The target is 30S ribosomal protein S25e from Pyrodictium: MSERSGREYTAFVPESLYKRISKEIKKEKFVTPYMVAEKYNMTVSLAKQVLRRLEKEGIVELYAPNRRAPIYIIKS

The starting antibody Fv, numbered sequentially along each chain: VH: QVQLQQSGAELSKPGASVKMSCKASGYTSTINFIHWIKQRPGQGLEWIGYIFINDGYAEYNQNFKDKATLTADKSSSTAYMELSSLTSEDSAVYYCAREEDALHYWGQGTTLTVSS VL: DIQLTQSPSSLAVSAGDNVTMSCKSSQSLLNDFYKKNRLAWYQQKPGQSPKLLIYWASTRESGVPDRFTGSGSGTDFTLTISRVQVEDLAIYYCHQGKEGNTFGGGTKLEIK

Predicted complex (target, then binder):
């Protein structure tokens, strides 16, 4: 991993990427961390953070809790 | 360490097009957002747009939608910007920058001079 | 569109002085998830590319001296430079990335 003076590159999703995801995900009926990670070339850990943020912002709702592969549904 | 190397200075005539490049190196992340910023002589910074190198997805400042076209080559980690229908207003230094939490890494700039 | 207004447009100080400069946003820059404001400060020395100083309003980029301090929240933000040094001669820009991308007009710092 490239070091930028001790900062972990995966700490936050870039805001531009988050905004893109929040627009595009509204076209889906459900989403998992794997789907986000694969489509946007990120780690599953970072994809889980994205989905938690989307949930806090009311864009998705946790439908099926699961440690590895929670399922979220799009709220509209 | 991340480095952004931009292509050399350009001298162009009004009405022509120019394409400049920004090559990213020294990173391990697959998330590559390259922003383009314009700075006219003696003036401030103006955001043009960004491109996600991974798949070529781009967003533009509305003021540049008909002026700039952003493309990318994933295999070489290179972003490109083409400016069309050049006028004297396009004479500026153009920077590329890589987004993480902010624009953490900047290229050295490409100077474009549009002369009659 | 979010507008950023910087003031003053320029100032001149003596080495060793403390200076502050302002960036005001037309809309709140608070990100509710991170509880942080999406505002950055950049330094551009003559003939050079901009350099990131502060992001998320108050986090210093690695390698930036402690004398650079970002503060503020919502719509009002301040960059403070304590014990200004000759090499701080630059134009300072704020930037927001909450809605689109906007730079402020800049504050030119001169050292007498």
């Amino acid at each position: 991993m490239s070091e930028r003076s001790g900062r972990e590159y995966t700490a936050f999703v870039p805001e531009s990427l988050y905004k893109r995801i929040s627009k595009e995900i509204k076209k889906e009926k459900f989403v998992t961390p794997y789907m986000v990670a694969e489509k946007y070339n990120m780690t599953v850990s970072l994809a889980k953070q994205v989905l938690r943020r989307l949930e806090k912002e009311g864009i998705v709702e946790l439908y099926a809790p699961n440690r590895r592969a929670p399922i979220y549904i799009i709220k509209s | 360490q991340v480095q952004l190397q931009q292509s050399g200075a350009e001298l162009s005539k009004p009405g022509a097009s120019v394409k400049m490049s920004c090559k990213a190196s020294g990173y391990t992340s697959t998330i590559n957002f390259i922003h383009w910023i314009k700075q006219r002589p003696g003036q401030g910074l103006e955001w043009i747009g960004y491109i996600f190198i991974n798949d070529g997805y781009a967003e533009y400042n509305q003021n540049f939608k008909d002026k700039a076209t952003l493309t990318a080559d994933k295999s070489s980690s290179t972003a490109y910007m083409e400016l069309s229908s050049l006028t004297s207003e396009d004479s500026a230094v153009y920077y590329c920058a890589r987004e993480e939490d902010a624009l953490h890494y900047w290229g050295q700039g490409t100077t474009l001079t549009v002369s009659s | 569109d979010i507008q950023l207004t910087q003031s003053p447009s320029s100032l001149a100080v003596s080495a060793g002085d403390n200076v502050t400069m302002s960036c005001k946003s037309s809309q709140s820059l608070l990100n509710d998830f991170y509880k942080k404001n999406r505002l950055a400060w950049y330094q551009q020395k003559p003939g050079q590319s901009p350099k990131l100083l502060i992001y998320w309003a108050s986090t210093r980029e690695s390698g930036v001296p402690d004398r650079f301090t970002g503060s503020g929240s919502g719509t009002d933000f301040t960059l403070t430079i304590s014990r200004v040094q000759v090499e701080d001669l630059a134009i300072y820009y704020c930037h927001q990335g909450k809605e689109g991308n906007t730079f402020g007009g800049g504050t030119k710092l001169e050292i007498k």

Every structure and effect described here is a computed prediction, not a measurement.

## Design 1

Q: Would heavy-chain Y105F strengthen the starting antibody's grip?

A: No, predicted binding stays roughly where it was. Neither ring makes steady target contact from this CDR-H3 position, so the hydroxyl appears dispensable. The starting design remains the reference, which each new design builds on and is compared with until one improves on it.

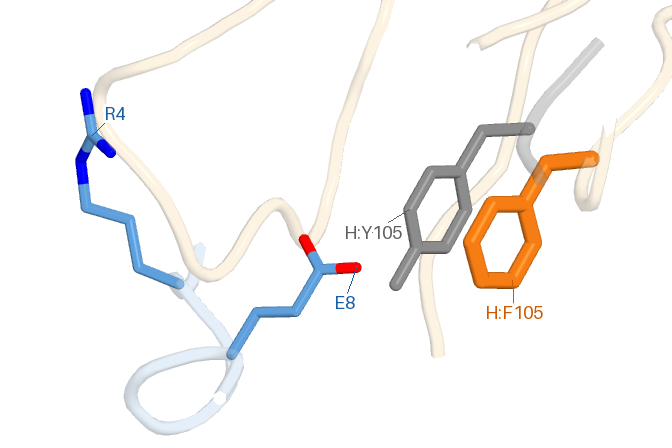
Heavy-chain Y105F, with the old side chain gray, the new one orange, and target R4 and E8 blue. Only one of the repeated predictions is pictured each time, with dashes for its possible hydrogen bonds; the description keeps to bonds found in a majority of the models.

## Design 2

Q: With heavy-chain F33K, would the complex be more or less stable?

A: Far less stable, by prediction. The CDR-H1 phenylalanine rests against target S16 and L17, whereas lysine yields no reliable binding arrangement. Burying a charge beside leucine is a plausible cause.

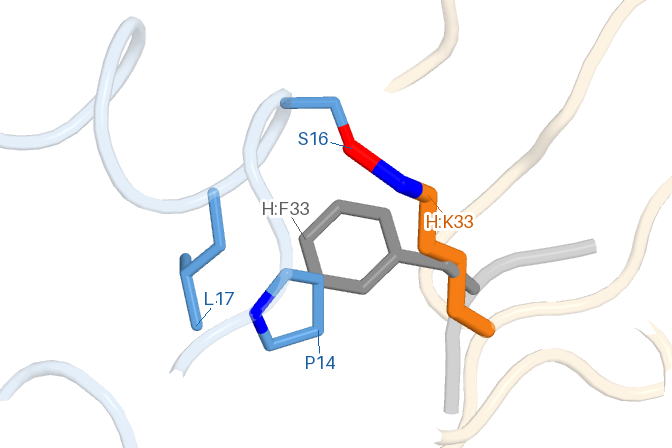
Heavy-chain F33K with target P14, S16 and L17.

## Design 3

Q: Does heavy-chain D55E hurt binding?

A: Yes, predicted binding suffers badly. The CDR-H2 aspartate forms a salt bridge with target R20; with glutamate, the antibody cannot be placed with confidence. Since the charge is unchanged, the extra length probably fits poorly.

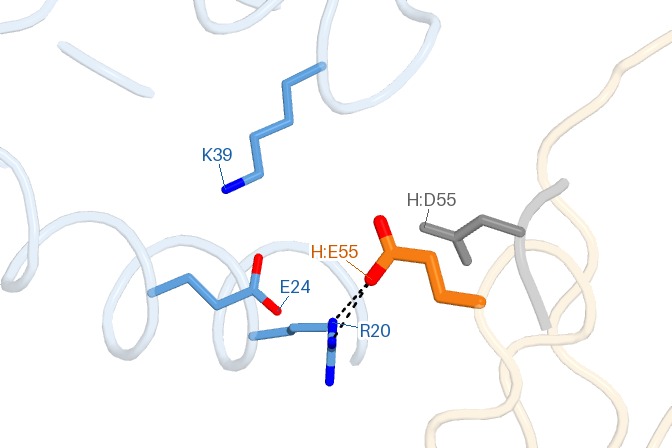
Heavy-chain D55E with target R20, E24 and K39.

## Design 4

Q: Should heavy-chain Y27R be avoided?

A: No, it boosts predicted binding. The CDR-H1 tyrosine has no lasting target contact and arginine only grazes target S5, so the contacts hardly explain the gain. This design becomes the reference.

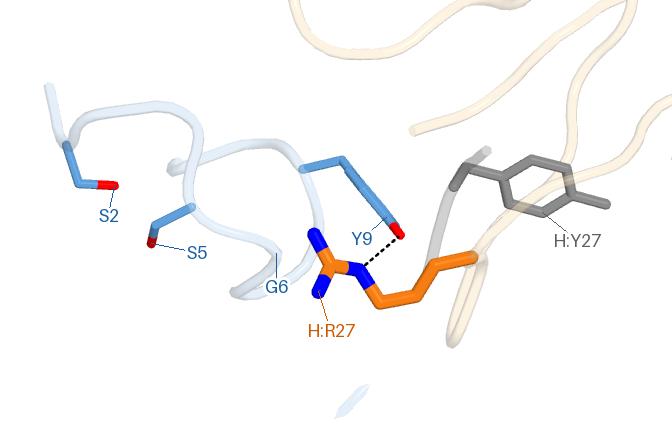
Heavy-chain Y27R with target S2, S5, G6 and Y9.

## Design 5

Q: Would heavy-chain Y50V + light-chain S62R tighten the grip?

A: No, modelled binding holds level. In CDR-H2, valine only brushes target S16, which tyrosine lay against, and heavy-chain Y57 loses its hydrogen bond to target K23. Light-chain position 62, in CDR-L2, has no steady contact either way. Neither diminished interaction seems essential.

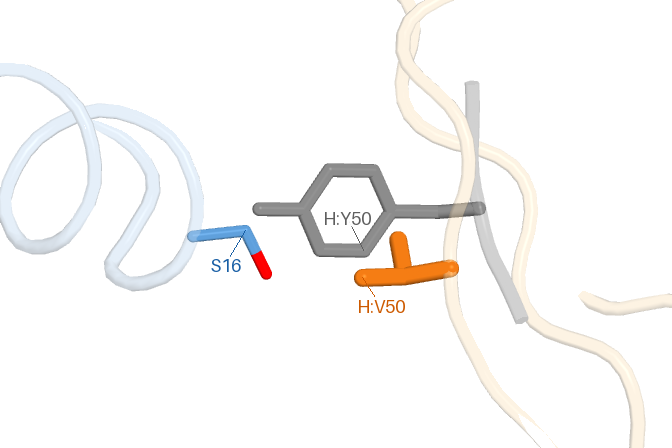
Heavy-chain Y50V with target S16.

## Design 6

Q: If light-chain G97N went in, would the complex gain or lose stability?

A: It is predicted to be about equally stable. Both CDR-L3 residues just skim target E15. Nearby changes bring no net benefit: among them, light-chain E99 gains a salt bridge to target K19, while light-chain K36 leaves target F12.

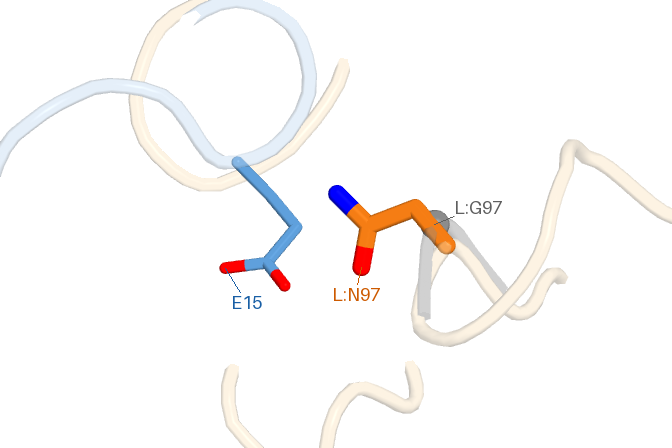
Light-chain G97N with target E15.

## Design 7

Q: Does heavy-chain S29R harm binding?

A: No, computed binding is essentially unchanged. The CDR-H1 serine grazes target G6 and E8, whereas arginine and neighbouring heavy-chain T30 settle against target Y9. Heavy-chain E99 loses hydrogen bonds to the backbone of target E15 and S16, perhaps cancelling that gain.

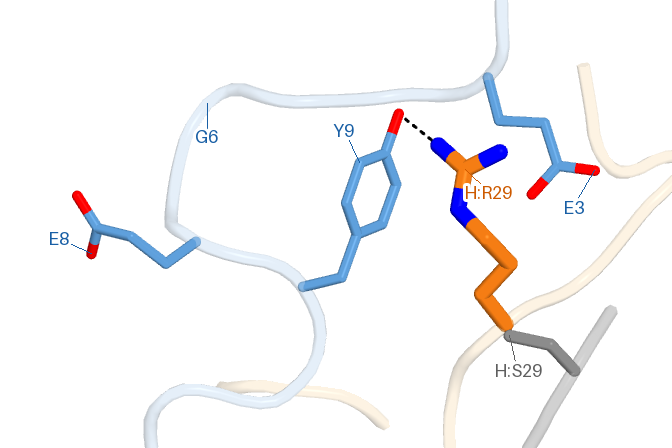
Heavy-chain S29R with target G6, E8 and Y9.

## Design 8

Q: Should light-chain F33P be avoided?

A: Yes, predicted binding drops. The CDR-L1 phenylalanine spans Q49, R52, R53 and K56 on a target helix, and proline keeps only K56. Light-chain Y34 also stops packing against target Q49. A broad ring likely covers these long side chains better.

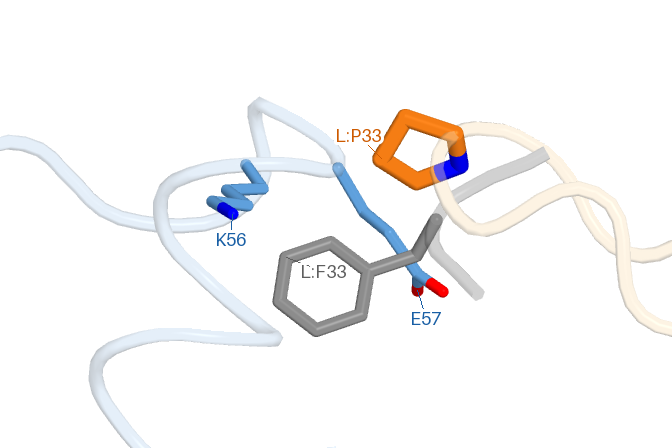
Light-chain F33P with target K56 and E57, the old binder laid onto the new pose.

## Design 9

Q: Would heavy-chain Y57F strengthen the grip?

A: No, expected binding stays about the same. The CDR-H2 ring still lies against target R20 but gives up its hydrogen bond to target K23, suggesting that the hydroxyl adds little. Heavy-chain E99 also loses its bond to the target S16 backbone.

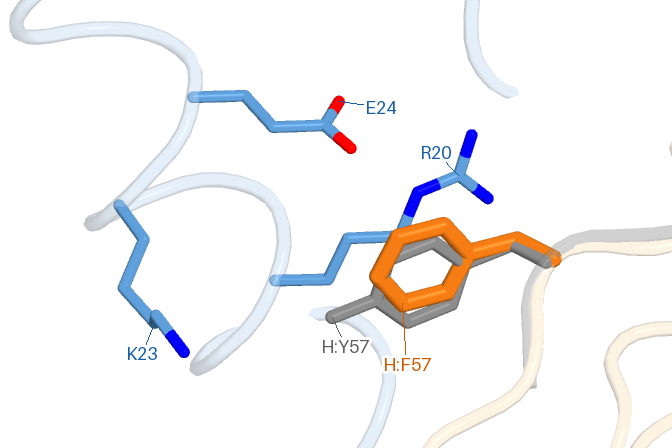
Heavy-chain Y57F with target R20, K23 and E24.

## Design 10

Q: Would light-chain Y34N make the complex more or less stable?

A: Less stable, as modelled. The CDR-L1 tyrosine nestles against target F12 and Q49 and hydrogen-bonds to the latter. Asparagine holds no steady contact, probably because it lacks the ring's reach and surface.

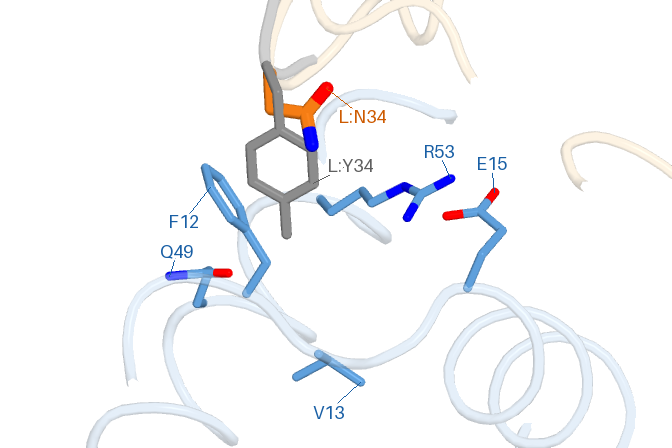
Light-chain Y34N with target F12, Q49 and R53.

## Design 11

Q: Does heavy-chain Y57Q hurt binding?

A: Yes, predicted binding weakens. Glutamine scarcely reaches target R20 and lacks tyrosine's bond to target K23. New contacts from heavy-chain E100 and H104 to target R7 do not compensate. Since phenylalanine is tolerated here, the ring seems to be what counts.

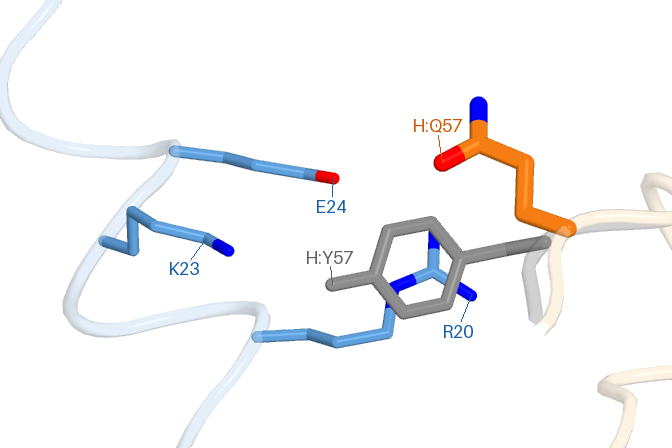
Heavy-chain Y57Q with target R20, K23 and E24.

## Design 12

Q: Should heavy-chain F33A be avoided?

A: No, it greatly boosts predicted binding. Alanine merely brushes target S16, where phenylalanine pressed on both S16 and L17. Heavy-chain F52 now packs against that pair and light-chain Y34 against target R53, although heavy-chain Y57 and E99 lose contacts with target K23 and P14, respectively.

Removing bulk may let neighbouring residues seat better, which long, charged lysine would not allow. This design, which retains heavy-chain Y27R, becomes the reference.

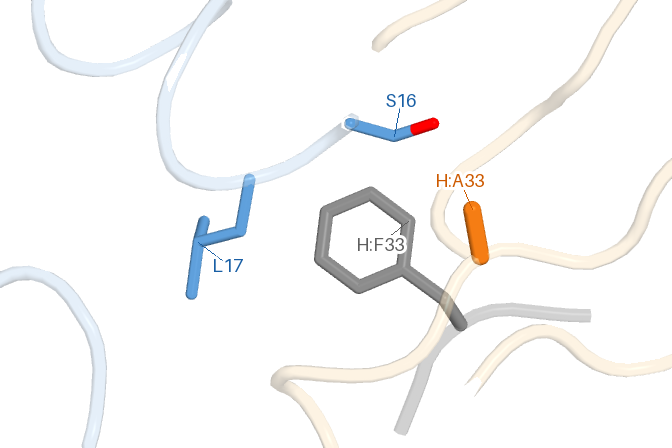
Heavy-chain F33A with target S16 and L17.

## Design 13

Q: Would light-chain K36W improve the grip?

A: No, computed binding hardly moves. Lysine and tryptophan both lean on target F12 from CDR-L1, so a ring seems unnecessary. Light-chain R38 gains a salt bridge to target E15 but also sits near the like charge of target R53.

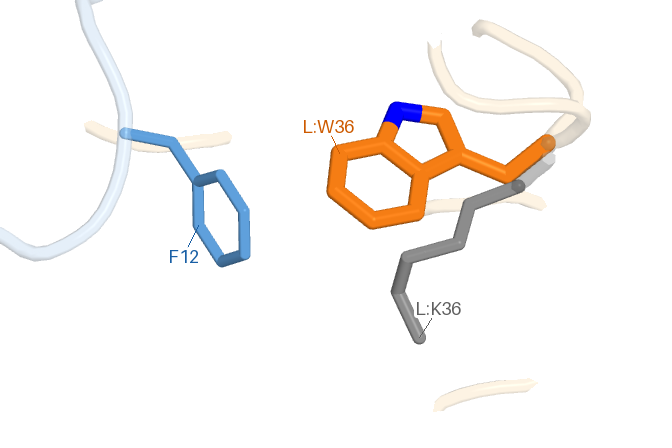
Light-chain K36W with target F12.

## Design 14

Q: With heavy-chain T30S + light-chain G97N, would the complex be more or less stable?

A: More stable, by prediction. In CDR-H1, threonine only grazes target Y40 and N41, while serine hydrogen-bonds to N41. Light-chain position 97 still skims target E15, and light-chain R38 pairs with that glutamate.

Light-chain G97N alone is neutral on an earlier reference, which hints at a role for serine, but heavy-chain T30S is never tested separately. Both mutations enter the reference.

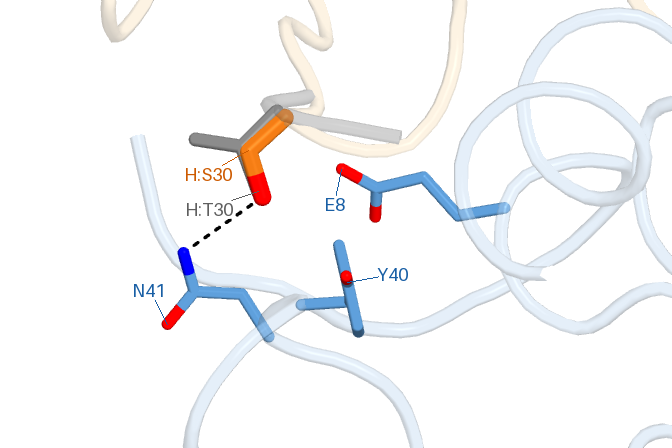
Heavy-chain T30S with target E8, Y40 and N41.

## Design 15

Q: Does light-chain R38G impair binding?

A: No, modelled binding is essentially unchanged. Glycine gives up this CDR-L1 arginine's packing and salt bridge with target E15, but also removes a positive charge near target R53. That relief, with new contacts such as light-chain N97 against target E15, may balance the loss.

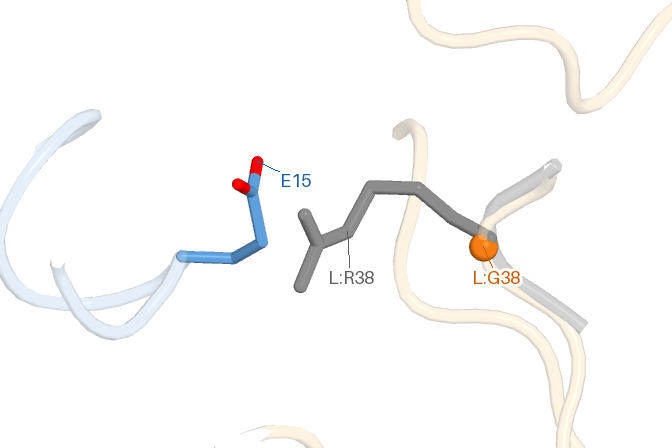
Light-chain R38G with target E15.

## Design 16

Q: Should light-chain F33I + light-chain Y55N be avoided?

A: Yes, predicted binding falls. The antibody shifts, and isoleucine meets target K56 and E57, where phenylalanine covered R52, R53 and K56. Light-chain Y34 lets go of target Q49, and light-chain K36 of target F12. Losing the ring at position 33 may matter, as with proline. Framework position 55 has no steady target contact either way, but could contribute indirectly.

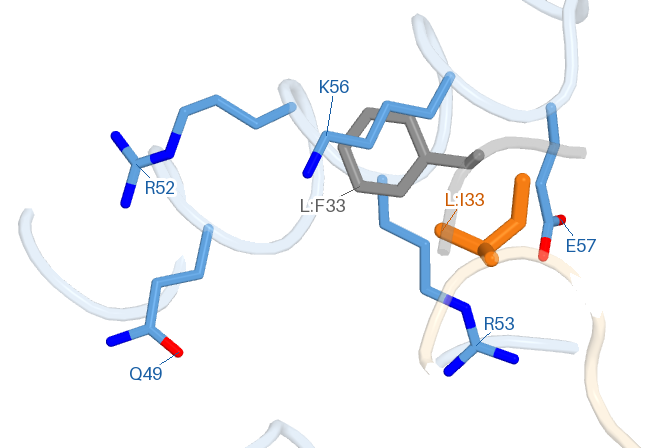
Light-chain F33I with target Q49, R52, R53, K56 and E57.

## Design 17

Q: Would heavy-chain E100D strengthen the grip?

A: No, expected binding stays roughly level. The CDR-H3 glutamate lightly touches target P14 and E15, while aspartate forms a salt bridge with target R7. The cost of drawing both charges away from water may offset their attraction.

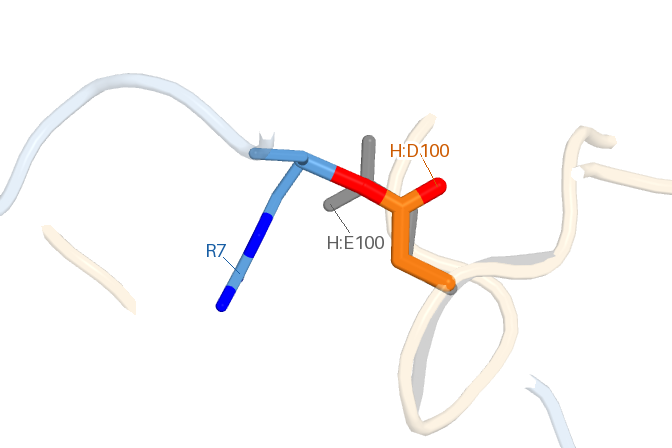
Heavy-chain E100D with target R7.

## What the predictions favor

Design 14 is the best overall and is predicted to bind far better than the start. It carries heavy-chain Y27R + T30S + F33A and light-chain G97N.

Its sequence: VH: QVQLQQSGAELSKPGASVKMSCKASGRTSSINAIHWIKQRPGQGLEWIGYIFINDGYAEYNQNFKDKATLTADKSSSTAYMELSSLTSEDSAVYYCAREEDALHYWGQGTTLTVSS VL: DIQLTQSPSSLAVSAGDNVTMSCKSSQSLLNDFYKKNRLAWYQQKPGQSPKLLIYWASTRESGVPDRFTGSGSGTDFTLTISRVQVEDLAIYYCHQNKEGNTFGGGTKLEIK

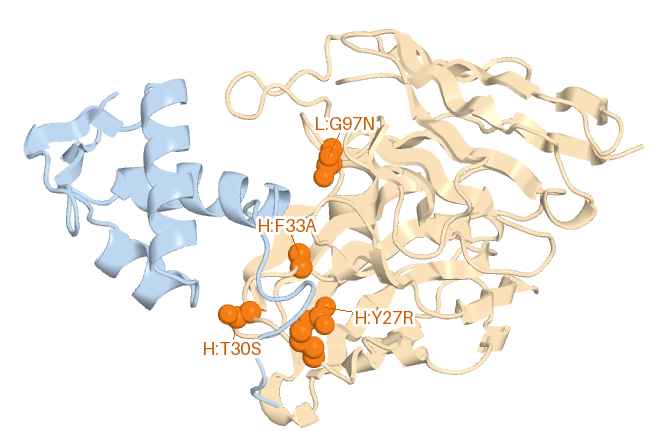
The final complex, with the target pale blue, the binder pale orange, and side chains that differ from the start as orange spheres.

Along the target helix bearing S16, L17 and R20, the predictions favor a small residue at heavy-chain 33, with heavy-chain F52 supplying the packing. Target R20 is best served by aspartate at heavy-chain 55 and an aromatic ring, tyrosine or phenylalanine, at heavy-chain 57. Heavy-chain E59 pairs with target K23, and heavy-chain E99 hydrogen-bonds to target E15 and S16, though neither position is tested by mutation.

Across target F12 and the helix from Q49 to K56, the predictions favor the aromatic light-chain F33 and Y34. They also favor arginine at heavy-chain 27, which ends up against target R7, and serine at heavy-chain 30, bonded to target N41, at least alongside light-chain N97.

They argue against lysine at heavy-chain 33, a longer acid at heavy-chain 55, and removing the rings at heavy-chain 57 or light-chain 33 and 34. An added salt bridge often leaves predicted binding unchanged, so close fit appears to matter more to this target than extra charge pairs.